Nanobody design against Lysobacter Immunity protein 22

The starting design was a 122-residue nanobody (VHH) that sat against a largely helical surface of Immunity protein 22 from Lysobacter.

Starting design: QVQLQESGGGLVQAGGSLRLSCAVSGSIFSSYIAGWYRQAPGKQREFVASIYPDGDELYRDSVKGRFTISRDNAKNTVYLQMNSLKPEDTAVYYCNALEIDSDDPDNYYYYWGQGTQVTVSS

Target, possibly a single domain of the protein: MIDDTARGMISVWMGTTTQSPQAFERYLDGMEASGSGCPAHRDFGCDFLDADFFIAYATAGHRPVPVETLVLEVGTHTPQTERAILARCHELGVVEGNALYFYDHCSFHEEQPGRFYNELRFIGSFANPRQAR

The predicted pose of the binder on its target:
């Protein structure tokens, strides 16, 4: 479930969608409106996703790329956070993808480990400091 | 053309050690993310370890503390020291190099070796 009060954390989802770009984008329609019927609200267990902090990205033409390149589109501040994300990708067997979500200042707890969120896997919630320790 | 050639595989008893080598030819090796993957029969290829240009190392959890990745940029070679080997480490081990264009991350090149067999007997 979403905890959007977890300042200094970033939550990341990655994988491969087979949807058109338009269908992939429509999943988030109404994400800032309670009661909108936004599919993401049900899947993430919330009634609001803050578009200033919840970001979606997909590759041009939905071409699969290595997760090492995909992670560069996540809103991290240090190589240490990027490497932590990559380590989790590797443990989950996510070696390439064409899409991601990240939610800055948020932690997320899966109720059903390993489920998909609009065809993406939850990678984890990570400390996202602006400076390496 | 960039070519990768693994060596050092073989048969070893559980608890033993092996050192794999991967010679990389034809390009600027020091800017690559270099790594090792493995694949057992009937299973998907899985990540083992990688080493980044800045020297950071990543490991699969099941090999941490037993395996060590290293790189010799002067020899264009990446190594995998495998200690305390277990039967579940039995697989074909593949060397991998990933080159990402720093000016355009959507431009990348994957290079793979042909693999070297590691067999750990109980």

Residues are numbered sequentially along each chain, not by an antibody scheme. The binder's CDR3 laid L98, I100, P105, Y108 and Y110 over the target stretch from P64 to L72, and I33 of CDR1 rested on target E68. In CDR2, Y52 lay against target R83 and L86, while D54 and D56 formed salt bridges with R83. Framework residues F47 and D61 met target H90 and E91, respectively. The structures and binding effects described here may be plausible, but all were computed and none measured.

Each trial was built on and compared with the baseline, meaning the best design up to that point.

Trial 1. Here is what I100→L/Y108→W did to this binder: it sharply lowered predicted affinity. Binder I100 had rested on target E68 and T69, while Y108 had covered target V65, P66 and T69 and hydrogen-bonded to the P64 backbone. The variant could not be placed reliably. Altered shape at either position may have spoiled the fit.

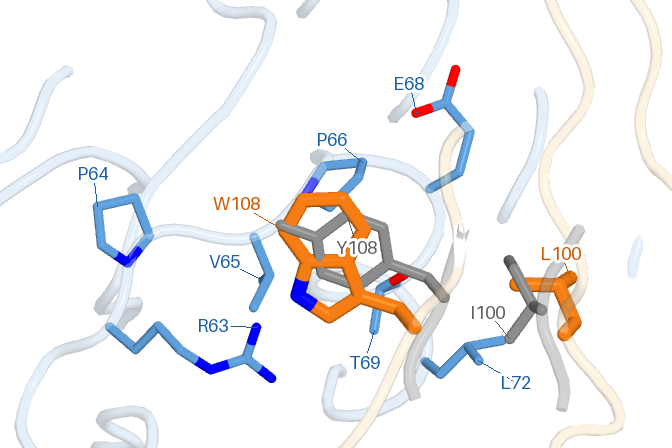
I100→L/Y108→W near target P64, V65, P66, E68 and T69, with old side chains in gray, new ones in orange and target residues in blue. Each close-up shows one of several predicted models, with close polar atoms joined by dashes; the discussion ignores those that don't recur across predictions.

Trial 2. In the Y52→I variant, the modelled interaction with the target was greatly weakened. The tyrosine had lain against target R83 and L86, and without it no dependable binding arrangement emerged. Hydrophobicity alone seemed insufficient here, perhaps because a short, branched side chain cannot lie along an arginine as an aromatic ring can.

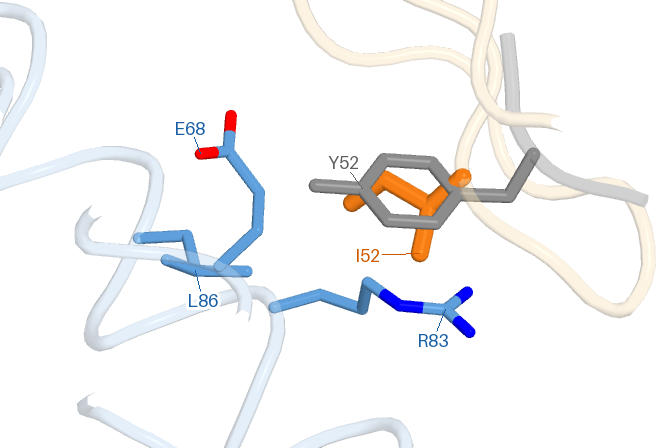
Y52→I laid onto the baseline pose, beside target E68, R83 and L86.

Trial 3. The Y52→P/L98→P variant was expected to bind far less avidly than the baseline. Binder Y52 had contacted target R83 and L86, and L98 target P66 and E68; where the prolines would sit was uncertain. Proline offers less reach and constrains the backbone, so either mutation could have been responsible.

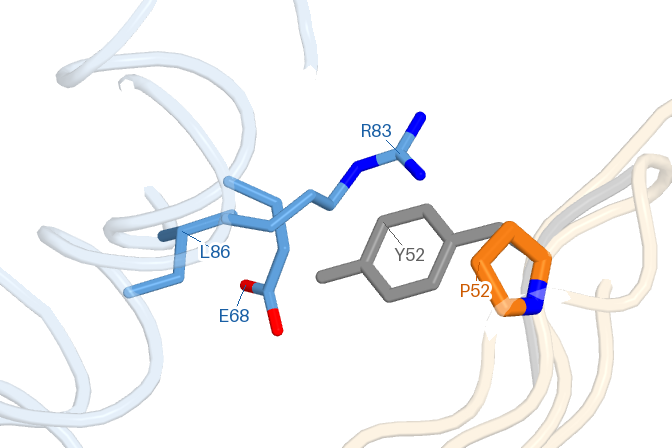
Y52→P overlaid on the baseline pose, with target E68, R83 and L86.

Trial 4. P105→A raised the binder's predicted affinity. The proline had leaned on target L72, whereas alanine settled against target T69 and made a backbone hydrogen bond to it. Replacing proline frees a backbone NH and relaxes the loop, which probably allowed the new fit. The mutation was carried forward into the baseline.

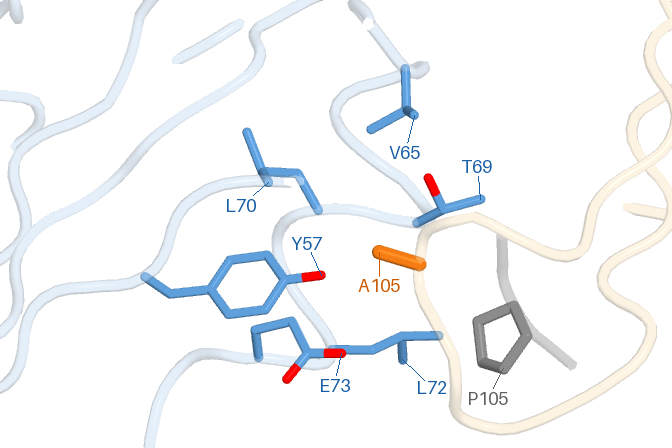
P105→A among target Y57, T69, L72 and E73.

Trial 5. In the D103→I variant, the computed interaction was weakened. The aspartate had made no lasting contact with the target, and isoleucine only grazed target L72 and E73. A hydrophobic side chain left mostly in solvent may have been a liability, although these faint contacts offered little explanation.

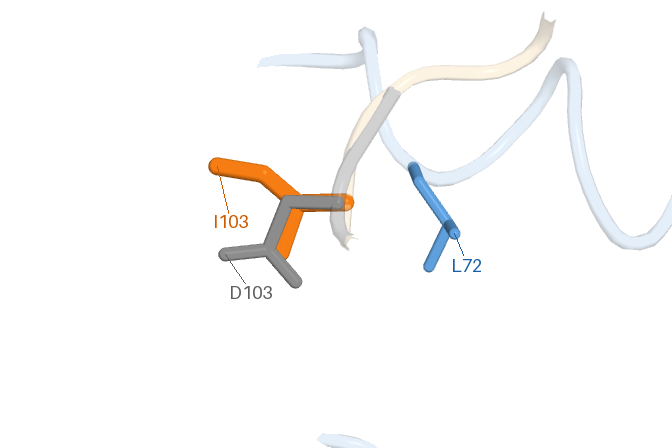
D103→I next to target L72.

Trial 6. The Y52→R/L98→F variant was predicted to bind much less tightly than the baseline. Binder Y52 had rested on target R83 and L86, and L98 on target P66, E68 and T69. No trustworthy pose was found for the variant. Arginine may have been repelled by target R83, or phenylalanine may have overfilled the leucine's space.

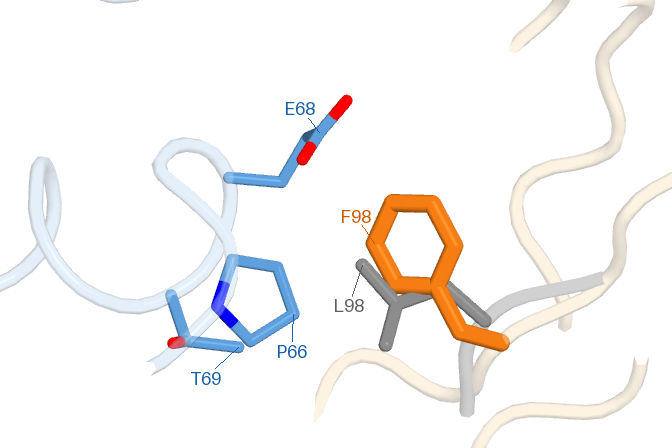
L98→F laid onto the baseline pose, near target P66, E68 and T69.

Trial 7. The effect of L98→H/D104→Y was a steep fall in predicted affinity. Binder L98 had fitted against target P66, E68 and T69, while D104 had no stable partner, and the variant's placement was unresolved. Putting polar histidine at a packing position was the likelier cause, but neither mutation was tested alone.

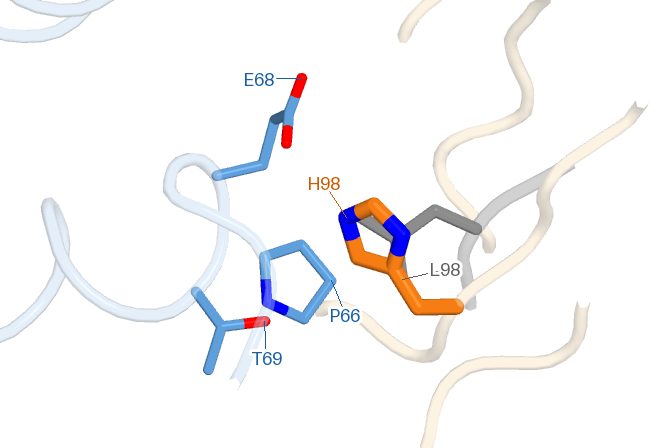
L98→H with target P66, E68 and T69.

Trial 8. In the D103→N variant, the modelled interaction was preserved, and the baseline stayed as it was. Where aspartate had lacked a steady contact, asparagine brushed target L72 and E73, as isoleucine had. The differing outcomes suggested that this position tolerated loss of charge better than loss of polarity.

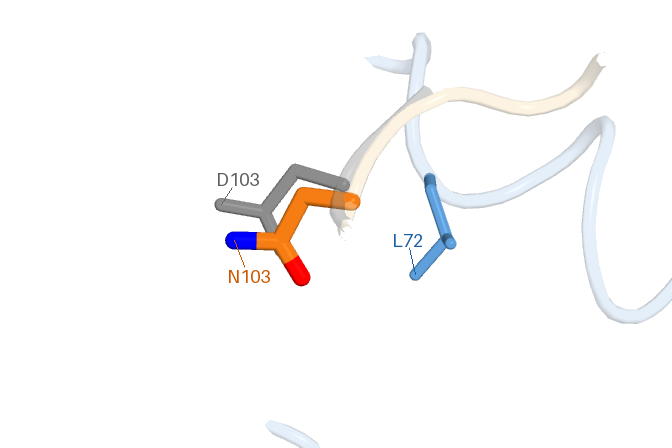
D103→N beside target L72.

Trial 9. The A105→K variant was expected to bind less avidly than the baseline. Lysine gave up alanine's packing and backbone hydrogen bond with target T69 and lay on target L72, like the original proline. Since lysine also has a backbone NH, small size appeared to matter for seating this part of the loop.

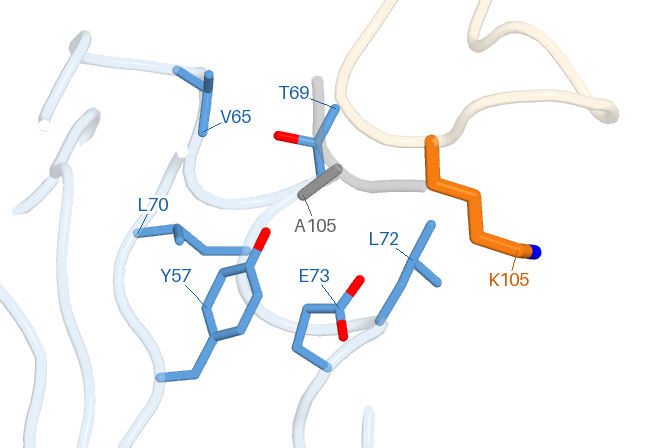
A105→K among target Y57, T69, L72 and E73.

Trial 10. Together, D103→R/Y109→N raised predicted affinity. Arginine formed a salt bridge with target E82 from a previously unengaged position, while residue 109 had no steady contact before or after. Elsewhere, binder Y37 gained a hydrogen bond to target E68, and binder A105 came to rest on target Y57. The new charge pair was a plausible cause, though it was not isolated. Both mutations entered the baseline.

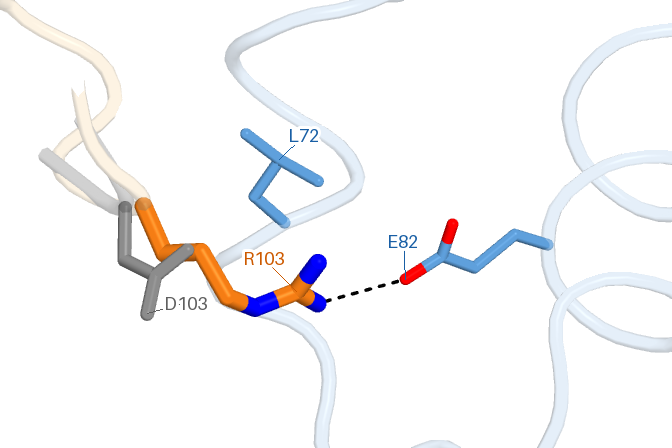
D103→R with target L72 and E82.

Trial 11. In the Y110→L variant, the computed interaction was strengthened. Tyrosine had sat against target P66, which leucine hardly reached, so the contacts did not explain the gain. The mutation was kept in the baseline.

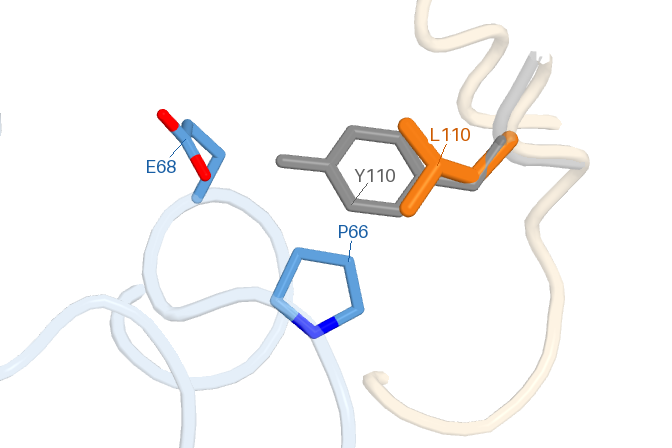
Y110→L near target P66 and E68.

Trial 12. The S102→R/D104→A variant was predicted to bind about as well as the baseline and was not adopted. Serine had skimmed target L72; arginine pressed against it and formed a salt bridge with target E82. Alanine removed a negative charge near target E73 and lightly touched T69. However, binder L98 lost its packing with target T69, and I100 with T69 and L72, so gains and losses may have cancelled.

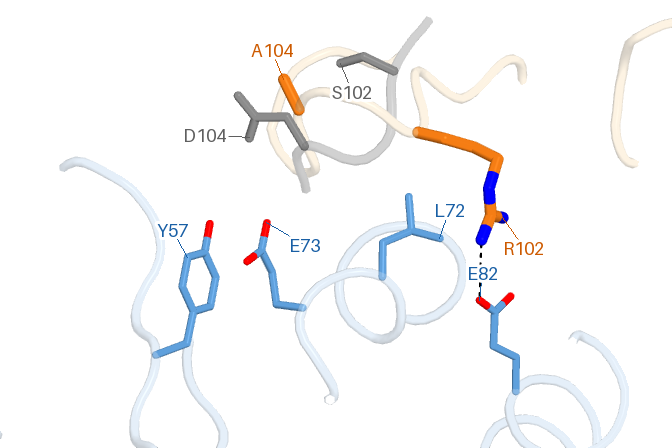
S102→R/D104→A with target Y57, L72, E73 and E82.

Trial 13. A34→G left predicted affinity essentially unchanged and was not carried forward. Neither residue at this CDR1 position held a contact with the target. The salt bridge from binder D106 to target R63 disappeared, which suggested that this pairing was not critical by itself.

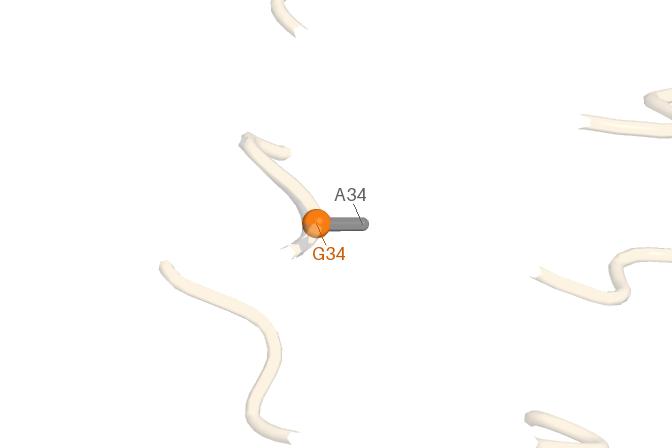
A34→G, with no target residue near enough to be drawn.

Trial 14. In the L98→E variant, the modelled interaction was severely weakened. Leucine had nestled against target P66, E68 and T69, and the glutamate variant had no well-defined position on the target. It probably traded nonpolar packing for repulsion from E68. This single mutation supported the importance of L98, which the earlier pairs had only implied.

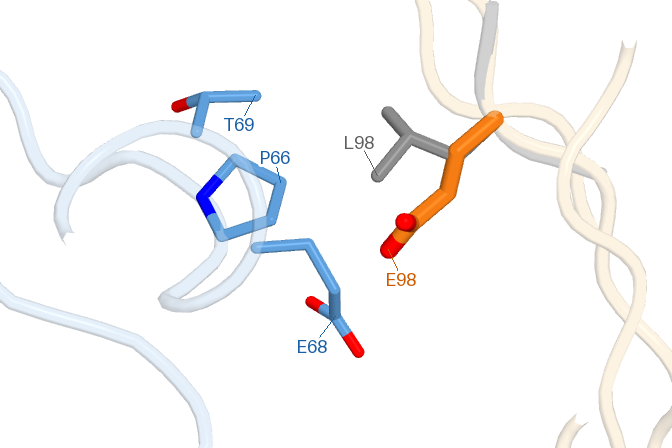
L98→E overlaid on the baseline pose, beside target P66, E68 and T69.

Trial 15. The Y59→S/Y108→V variant was expected to bind far more weakly than the baseline. Binder Y59 had only grazed target E91, whereas Y108 had spanned target V65, P66 and T69. The new complex was too uncertain to interpret. Loss of the ring at 108 seemed the larger problem, although a structural role for Y59 could not be excluded.

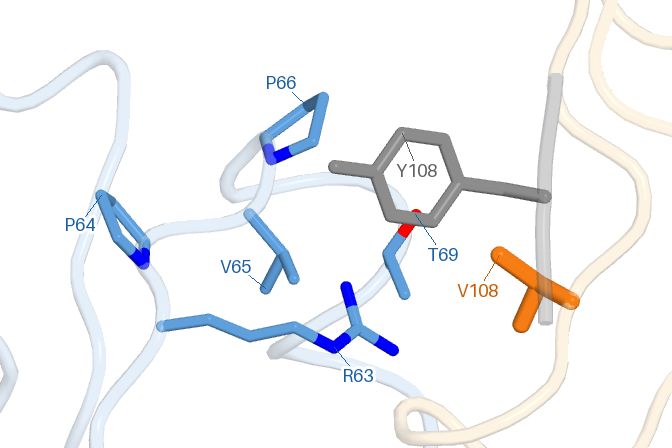
Y108→V near target V65, P66 and T69.

Trial 16. S102→F kept predicted affinity about level, and the baseline was retained. Despite its bulk, phenylalanine made only the marginal contact with target L72 that serine had, apparently finding no surface to settle on. Binder A105 lost its packing against target T69 at no evident cost.

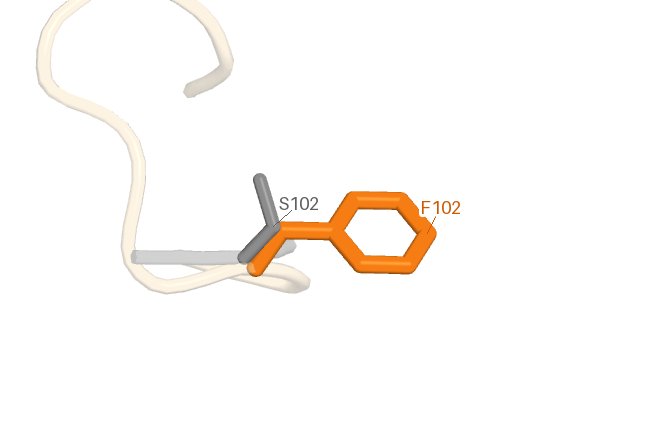
S102→F, with no target residue within drawing distance.

Trial 17. In the D106→W variant, the computed interaction was weakened. Aspartate had hydrogen-bonded to target Y57 and the A60 backbone, and held target R63 through a salt bridge and a backbone hydrogen bond. Tryptophan merely lay against A60 and R63. Binder Y37 also lost its hydrogen bond to target E68, and A105 its packing with target Y57 and backbone bond to E73. Added bulk seemed a poor substitute for this polar network.

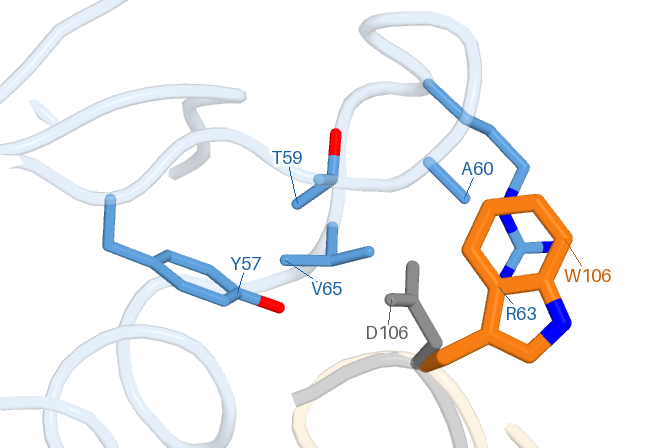
D106→W among target Y57, A60 and R63.

Trial 18. The R103→Y/Y108→K variant was predicted to bind much less avidly than the baseline. Binder R103 had paired with target E82, and Y108 had covered target V65, P66 and T69; the variant could not be positioned with any certainty. Losing the charge pair, the aromatic packing or both may have caused the drop.

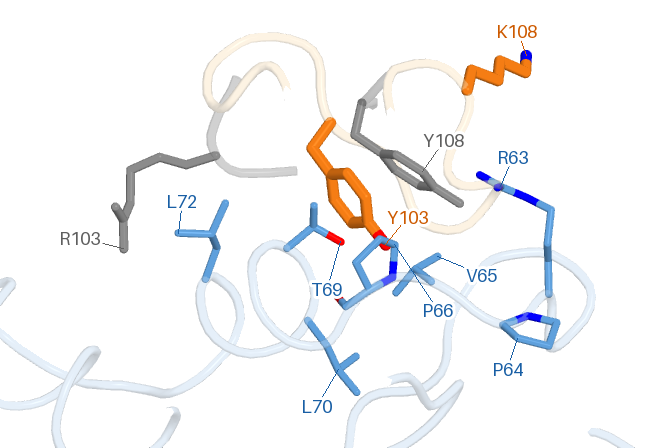
R103→Y/Y108→K laid onto the baseline pose, near target V65, P66, T69 and L72.

The best design overall came from trial 11 and carried P105→A/D103→R/Y109→N/Y110→L, all in CDR3. It was predicted to bind far better than the starting design, and its interface was modelled with confidence.

Final design: QVQLQESGGGLVQAGGSLRLSCAVSGSIFSSYIAGWYRQAPGKQREFVASIYPDGDELYRDSVKGRFTISRDNAKNTVYLQMNSLKPEDTAVYYCNALEIDSRDADNYNLYWGQGTQVTVSS

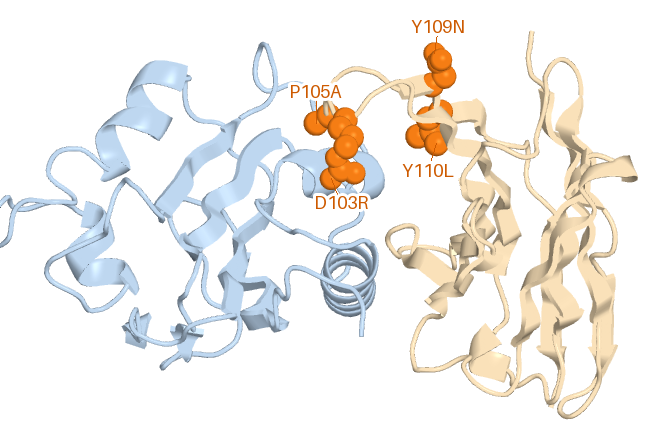
The final complex, with the target in pale blue, the binder in pale orange and side chains that differ from the start as orange spheres.

For this target, the predictions favored a binder that covered the surface around target P66 and T69 with leucine at 98, isoleucine at 100 and tyrosine at 108, and met target R83 with tyrosine at 52. The evidence was firmest for L98 and Y52, since I100 and Y108 were changed only in double mutants. Binder D54 and D56 kept their salt bridges to target R83 but were never varied.

Around that core, the predictions favored a small residue at binder position 105, with its backbone bonded to target T69 and E73, and aspartate at 106 to engage target Y57, A60 and R63. They also favored arginine at 103 facing target E82, tested only alongside asparagine at 109, and leucine over tyrosine at 110 for reasons that remained unclear. Binder positions 34 and 102 tolerated the mutations tried. The changes to avoid, by these predictions, were an acid at 98, loss of tyrosine at 52 or probably 108, a hydrophobic residue at 103, and large side chains at 105 or 106.